# Shaping a Minibinder Against an FMN-Binding Protein

A phenylalanine lies among the strands of our target, an FMN-binding protein from Pseudomonadota. Both interface helices of a 94-residue minibinder touch it.

Here is the target: MPLERAGRERVWRADSEGWFIVDQVLGKHELITYALALGRDGRVRGLEILEYRESHGGQVREGGWRAQFLGKNADDPLQLDRDIANISGATLSCRHVTEGVKRLLGLHERELRQR

And here is the starting binder: DELRIEIDEPLSLSSIFEVLSQIKDRFSLDAIEEIVALLFFFFDAPEEGSTIEVETPSGAKIRVYVKGGRLYLYLRDADGKRLRLIIPVPRGRR

In silico complex, binder last:
Amino acid sequence: MPLERAGRERVWRADSEGWFIVDQVLGKHELITYALALGRDGRVRGLEILEYRESHGGQVREGGWRAQFLGKNADDPLQLDRDIANISGATLSCRHVTEGVKRLLGLHERELRQR
Amino acid sequence: DELRIEIDEPLSLSSIFEVLSQIKDRFSLDAIEEIVALLFFFFDAPEEGSTIEVETPSGAKIRVYVKGGRLYLYLRDADGKRLRLIIPVPRGRR
């Protein structure tokens, strides 16, 4: 089922499972493409970096860093050095991916869940 | 030259992310997105016997079908790279 974009994100929905969202955020100089899966309960079930074009900051692709997002929902802070640990040398990428996830959780709560 | 992925657990959001982790650096973004879209289609409508064939803008050709309670996905991209994915699907609806 194709999706309609309200912004930069692309959204797929499966009534039995939840939502899969592809979005982009700016790293330092290039766009980072990431995927976020939300369960029917609105909680993060997965985060993956699909395309990372910069020479630095790629540590955000590591499973350990991404795993911090599992179980987060729209009510969580989703803020570096609060509930999401930073990676030294990758702060802009970490910050911007974290902000993107928080935005998508808000979008889900306000709009996607209502559908 | 063929990436082979066989998943033992039924298709789910978590199994999709297992697949993504293996393909994210091997195929173009549009091929990856189409694979996910096809898998999502089969969450709610796992009809056996039908075959879907798609070509992506980057030239990836994808064939997907369900047989014997399993989804089979085959991809060949414009560079000749190939994927063979086999994953169990939930029992079909009535």
């Amino acid at each position: 089922m194709p999706l309609e974009r309200a912004g930069r994100e692309r959204v797929w929905r499966a009534d039995s499972e939840g939502w899969f969202i592809v979005d982009q955020v700016l790293g330092k100089h290039e766009l980072i493409t990431y995927a976020l899966a939300l369960g029917r309960d609105g909680r993060v079930r997965g985060l993956e970096i699909l395309e990372y074009r910069e020479s630095h900051g790629g540590q955000v692709r590591e499973g350990g860093w991404r795993a911090q997002f599992l179980g987060k929902n729209a009510d969580d802070p989703l803020q570096l050095d609060r509930d999401i640990a930073n990676i030294s040398g990758a702060t802009l990428s970490c910050r911007h991916v974290t902000e993107g996830v928080k935005r998508l959780l808000g979008l889900h709560e306000r709009e996607l869940r209502q559908r | 030259d063929e990436l082979r992925i066989e998943i033992d657990e039924p298709l789910s959001l978590s199994s999709i992310f297992e697949v993504l982790s293996q393909i994210k650096d091997r195929f173009s973004l549009d091929a990856i997105e189409e694979i996910v879209a096809l898998l999502f289609f089969f969450f709610d409508a796992p009809e056996e016997g039908s075959t879907i064939e798609v070509e992506t803008p980057s030239g990836a050709k994808i064939r997907v079908y369900v047989k014997g309670g399993r989804l089979y996905l085959y991809l060949r991209d414009a560079d000749g790279k190939r994927l063979r994915l086999i994953i169990p699907v939930p029992r079909g609806r009535r």

Every structure and binding outcome we discuss is computed, not measured. Each step changes the best binder so far, which we call the baseline.

## Step 1: L13A

We begin in helix 1 with L13A. Binder Leu13 rests against target Glu17, Ala37 and Arg45. Predicted binding trails the baseline, so leucine stays. Alanine keeps only the Glu17 contacts, backbone hydrogen bond included, and is probably too short for the rest.

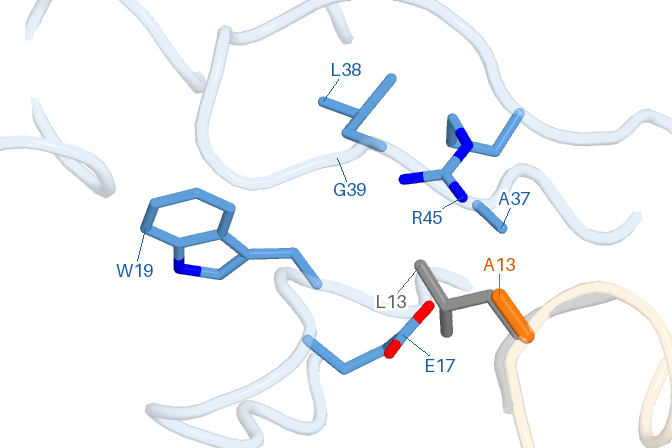
L13A near target Glu17, Ala37 and Arg45, with the old side chain gray, the new one orange and target residues blue. Only one of the repeated predictions is pictured each time, with dashes for its possible hydrogen bonds; the description keeps to bonds found in a majority of the models.

## Step 2: V36T

In helix 2, V36T replaces a valine touching that phenylalanine, target Phe20. The computed call is unfavorable. Threonine still meets the ring, but its hydroxyl likely suits a nonpolar surface less well.

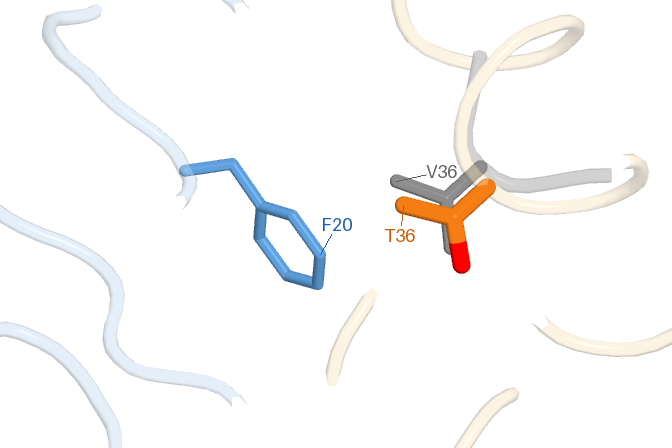
V36T beside target Phe20.

## Step 3: F43N

F43N removes a binder ring lying against target Ala14 and Glu17. This variant is expected to bind less tightly. Asparagine only grazes Glu17, and contacts disappear elsewhere, suggesting that the ring helps seat the binder.

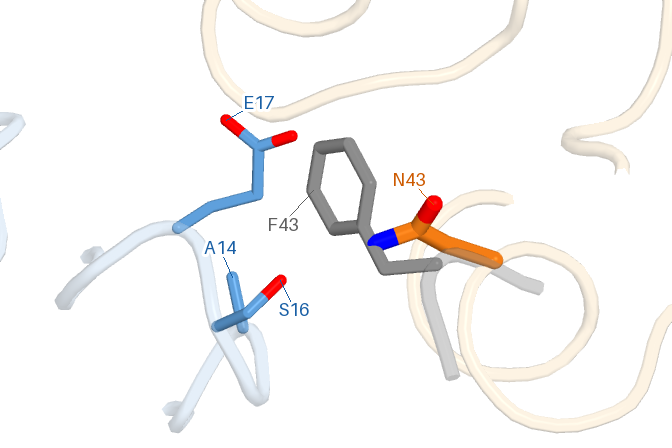
F43N near target Ala14, Ser16 and Glu17.

## Step 4: D44K

D44K reverses a charge. Binder Asp44 touches target Ala14 and hydrogen-bonds to target Ser16 and the Asp15 backbone. In silico, this looks like a large downgrade. Lysine gains a salt bridge to Asp15, but losing those hydrogen bonds and approaching positive target Arg13 may cost more.

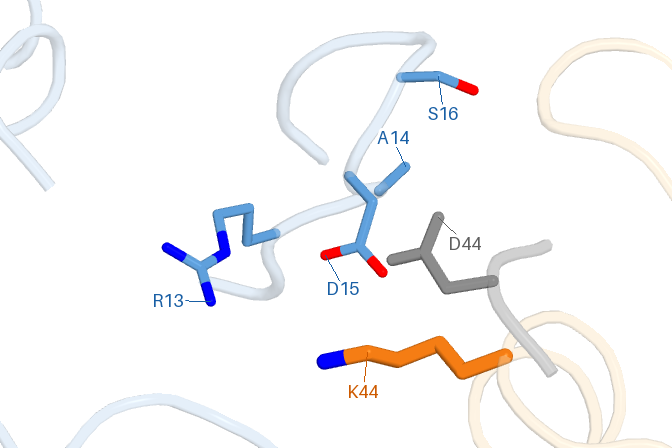
D44K near target Arg13, Ala14, Asp15 and Ser16.

## Step 5: F17Y

F17Y adds a hydroxyl to binder Phe17, which covers target Phe20, Ala35, Ala37 and Gly46 through Glu48. The model reports impaired binding. Tyrosine hydrogen-bonds to target Glu48, Arg66 and the Leu47 backbone, but leaves Phe20 and both alanines. The new bonds apparently cannot repay the lost packing.

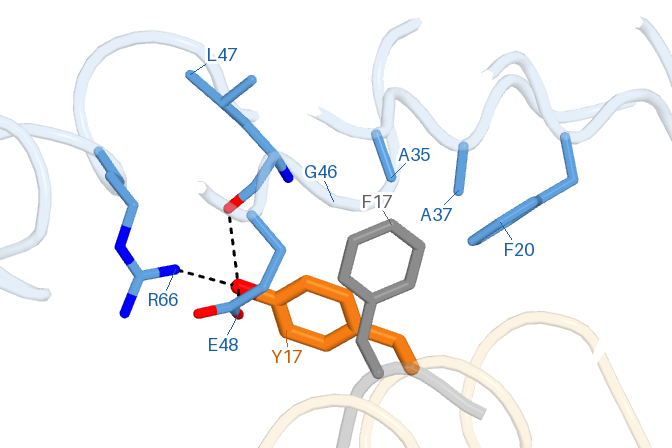
F17Y among target Phe20, Ala35, Ala37, Leu47, Glu48 and Arg66.

## Step 6: L20G and K24N

Now we pair L20G with K24N. Binder Leu20 touches target Phe20 and Leu50, while binder Lys24 forms a salt bridge with target Glu48. Modelled binding moves sharply downward. The binder cannot be placed reliably, so we have no contacts to read. Lost packing, a lost charge pair or glycine's flexibility could each contribute.

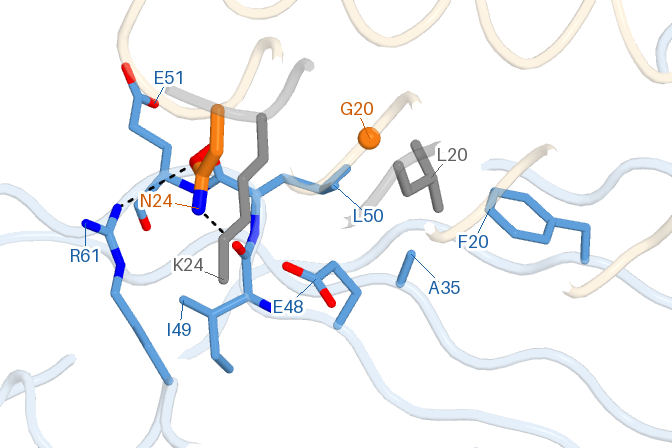
L20G and K24N near target Phe20, Glu48 and Leu50.

## Step 7: K24Y

K24Y changes only the lysine paired with target Glu48. Predicted binding falls short of the baseline. Tyrosine leans on target Arg61, and both the Glu48 salt bridge and binder Asp25's bridge to Arg61 vanish, which plausibly explains the decline.

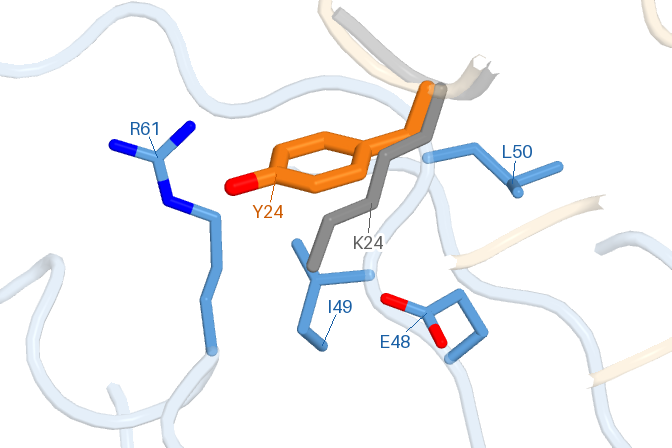
K24Y near target Glu48 and Arg61.

## Step 8: V36E and F40M

Next come V36E and F40M. Binder Val36 meets target Phe20, and binder Phe40 spans target Trp12, Arg13, Ala14, Trp19 and Phe20. The computed verdict is strongly unfavorable, and no dependable arrangement emerges. Adding charge to this aromatic patch may hurt, as may removing a ring; we cannot separate them.

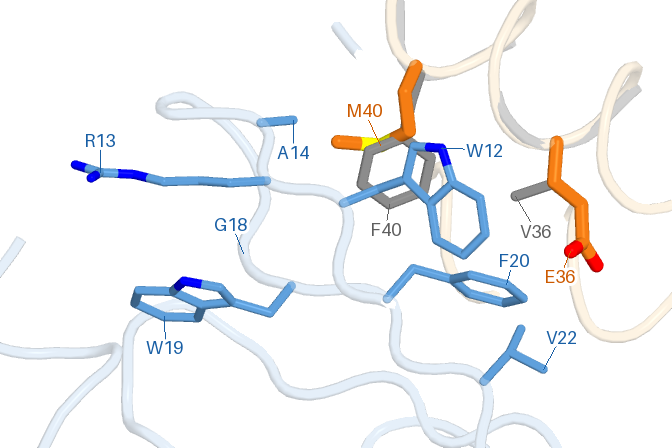
V36E and F40M, laid onto the earlier design's pose, near target Trp12, Ala14 and Phe20.

## Step 9: A37S

A37S alters binder Ala37, which touches target Trp12. We expect about the same binding, and the starting design remains our baseline. Serine hydrogen-bonds to Trp12, while binder Asp44 loses its packing and its bonds to the target backbone. Perhaps these effects cancel.

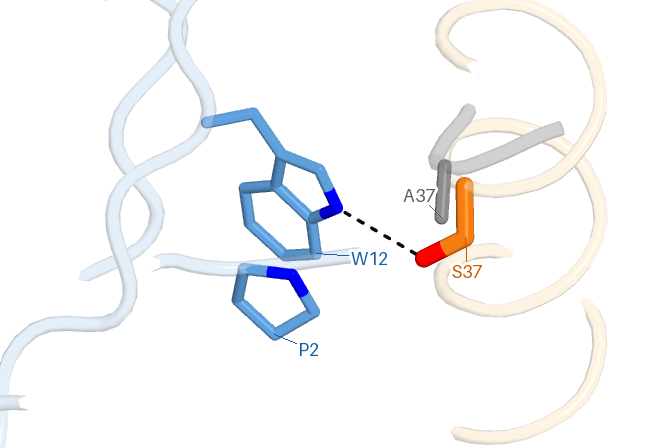
A37S near target Pro2 and Trp12.

## Step 10: L20V

L20V shortens the binder leucine touching target Phe20 and Leu50. In silico it looks like an upgrade, and it becomes the baseline. Valine keeps only Phe20. Binder Leu13 and Ile16 now reach that ring as binder Phe17 leaves it, and binder Ser21 hydrogen-bonds to target Glu48. A smaller, still nonpolar side chain may let helix 1 settle differently.

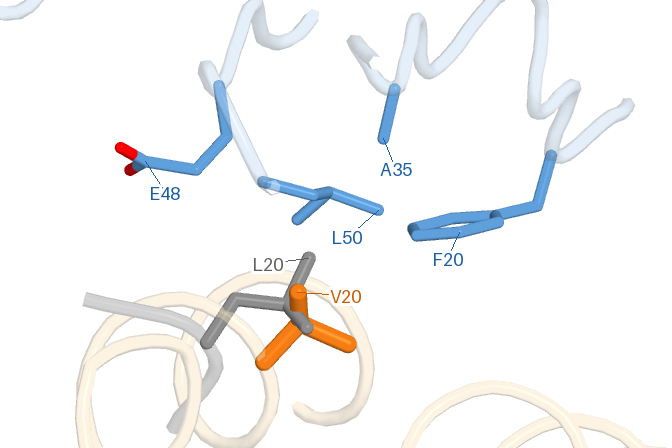
L20V near target Phe20, Glu48 and Leu50.

## Step 11: L13E and V20T

L13E and V20T change two binder residues touching target Phe20; Leu13 also meets target Glu17 and Ala37. The model returns severely impaired binding, with no trustworthy placement. The new glutamate might repel Glu17, and either change could spoil nonpolar packing.

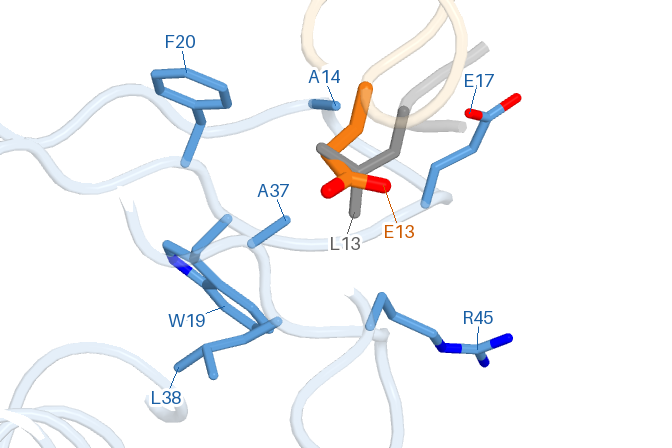
L13E near target Glu17, Phe20, Ala37 and Arg45.

## Step 12: L13F

L13F enlarges that same leucine, beside target Glu17, Phe20 and Ala37. Per the model, binding moves downward. The new ring touches target Glu17, Ala37 and Arg45, but loses Phe20 and the backbone hydrogen bond. Binder Val20 also leaves Phe20. Taken with alanine's result, this suggests leucine's size fits best.

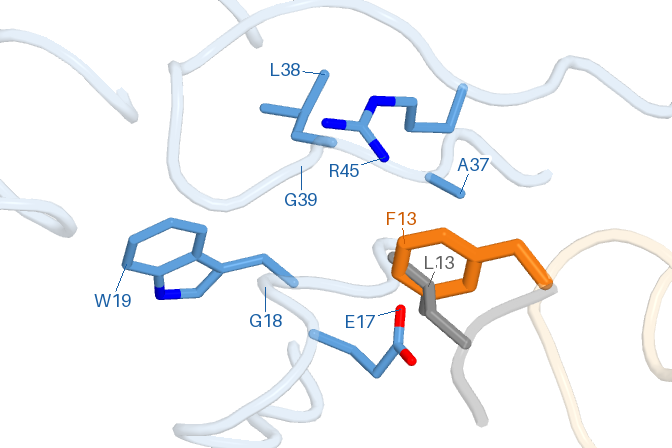
L13F near target Glu17, Ala37 and Arg45.

## Step 13: E33S

E33S shortens binder Glu33, which touches target Trp12 and forms a salt bridge with target Arg10. Predicted binding lags behind the baseline. Serine keeps Trp12 and hydrogen-bonds to Arg10, probably a weaker substitute for the charge pair.

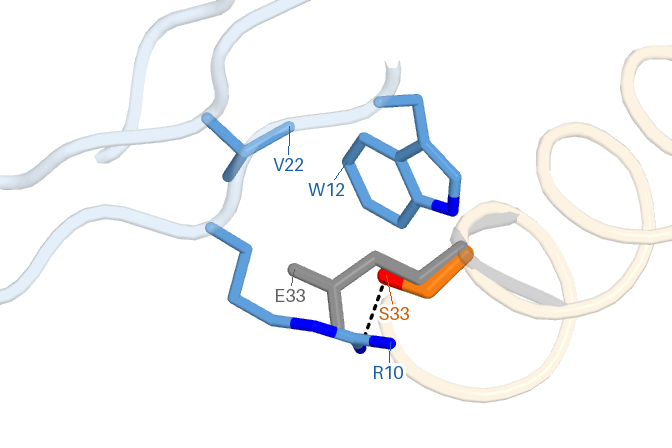
E33S near target Arg10 and Trp12.

## Step 14: S14D

S14D replaces binder Ser14, which has no lasting contact with the target. The computed call is favorable, so we carry it forward alongside L20V. Aspartate forms a salt bridge with target Arg45, likely adding attraction without disturbing other contacts.

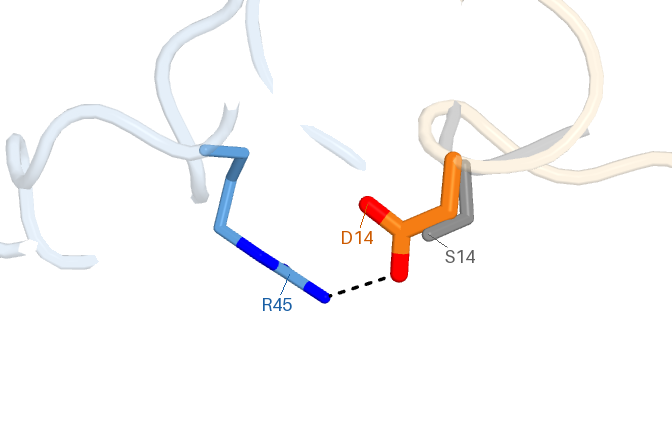
S14D beside target Arg45.

## Step 15: D44N

D44N neutralizes binder Asp44, which in this baseline no longer touches the target consistently. The variant is expected to bind about equally well, so aspartate stays. Asparagine hydrogen-bonds to the backbones of target Arg13 and Asp15, perhaps merely replacing bonds to water.

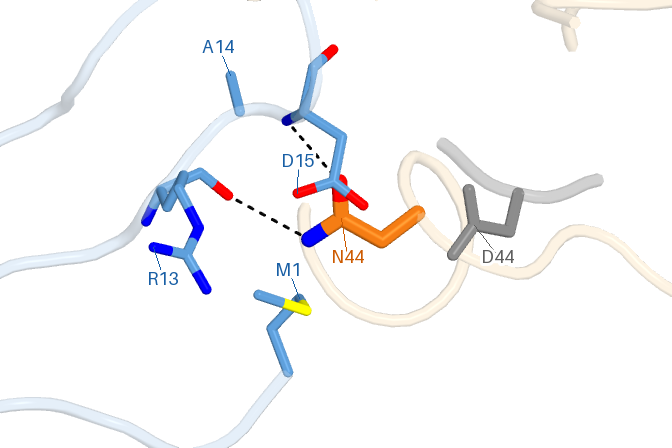
D44N near target Arg13, Ala14 and Asp15.

## Step 16: V36I and A37E

V36I and A37E arrive together. Both old binder residues touch target Trp12, and Val36 also meets target Phe20. Computationally this looks like an upgrade, and both join the baseline. Isoleucine touches both rings, while glutamate hydrogen-bonds to Trp12. Fuller packing or that bond may help, but neither change is tested alone.

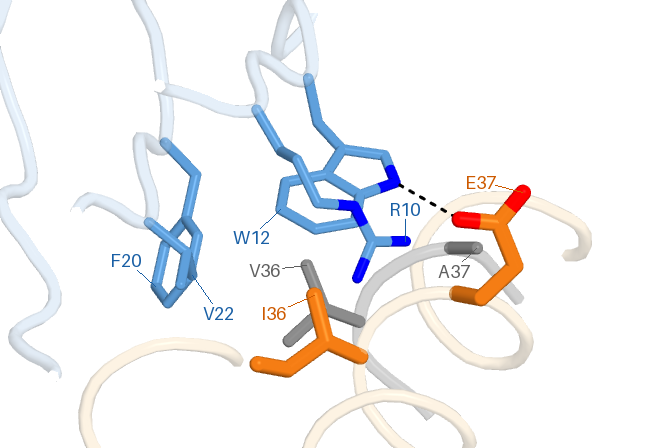
V36I and A37E near target Arg10, Trp12 and Phe20.

## Step 17: K24R

K24R swaps the binder lysine paired with target Glu48 for another positive residue. The model reports essentially unaltered binding, so lysine stays. Arginine keeps the packing and salt bridge, which probably matter more than its closeness to positive target Arg66.

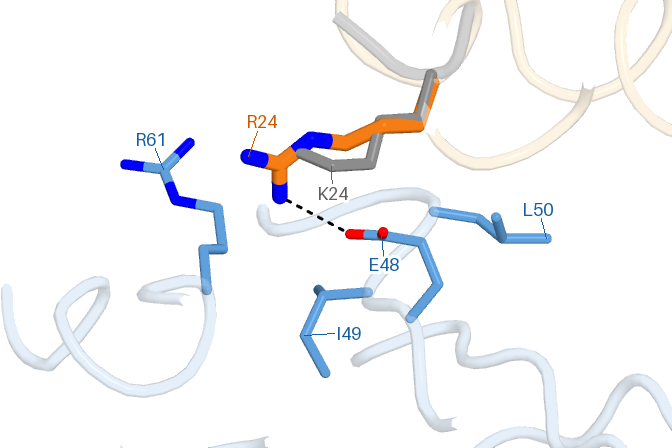
K24R near target Glu48 and Arg61.

## What this target wants

The best design carries S14D, L20V, V36I and A37E, and its predicted binding is far better than the start's.

Here is its sequence: DELRIEIDEPLSLDSIFEVVSQIKDRFSLDAIEEIIELLFFFFDAPEEGSTIEVETPSGAKIRVYVKGGRLYLYLRDADGKRLRLIIPVPRGRR

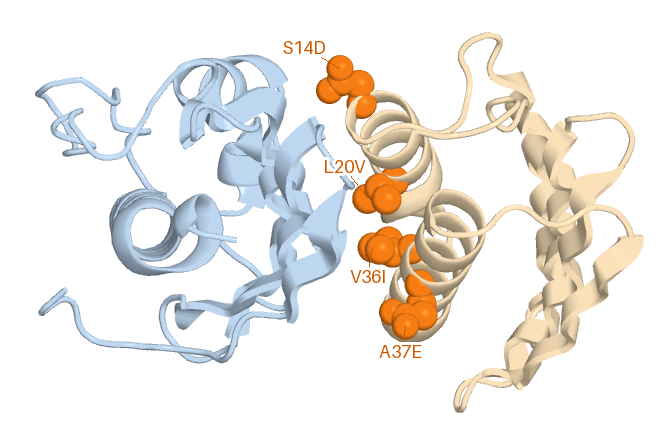
The final complex, with the target pale blue, the binder pale orange and side chains that differ from the start as orange spheres.

The predictions favor a nonpolar core over target Phe20, Trp12, Ala14 and Ala37. On the binder, that means leucine at 13, compact valine at 20, a branched hydrophobic residue at 36, and phenylalanines at 17 and 43. Binder Phe40 belongs to this core too, though we never change it alone.

Around the core, they favor complementary charges: binder Asp14 with target Arg45, binder Glu33 with target Arg10, and lysine or arginine at binder position 24 with target Glu48. Binder position 37 tolerates a hydrogen-bonding partner for target Trp12, and binder position 44 accepts aspartate or asparagine.

They disfavor lysine at 44, shrinking or enlarging binder Leu13, giving up those salt bridges, and putting polar groups into the core, even when they bring new hydrogen bonds.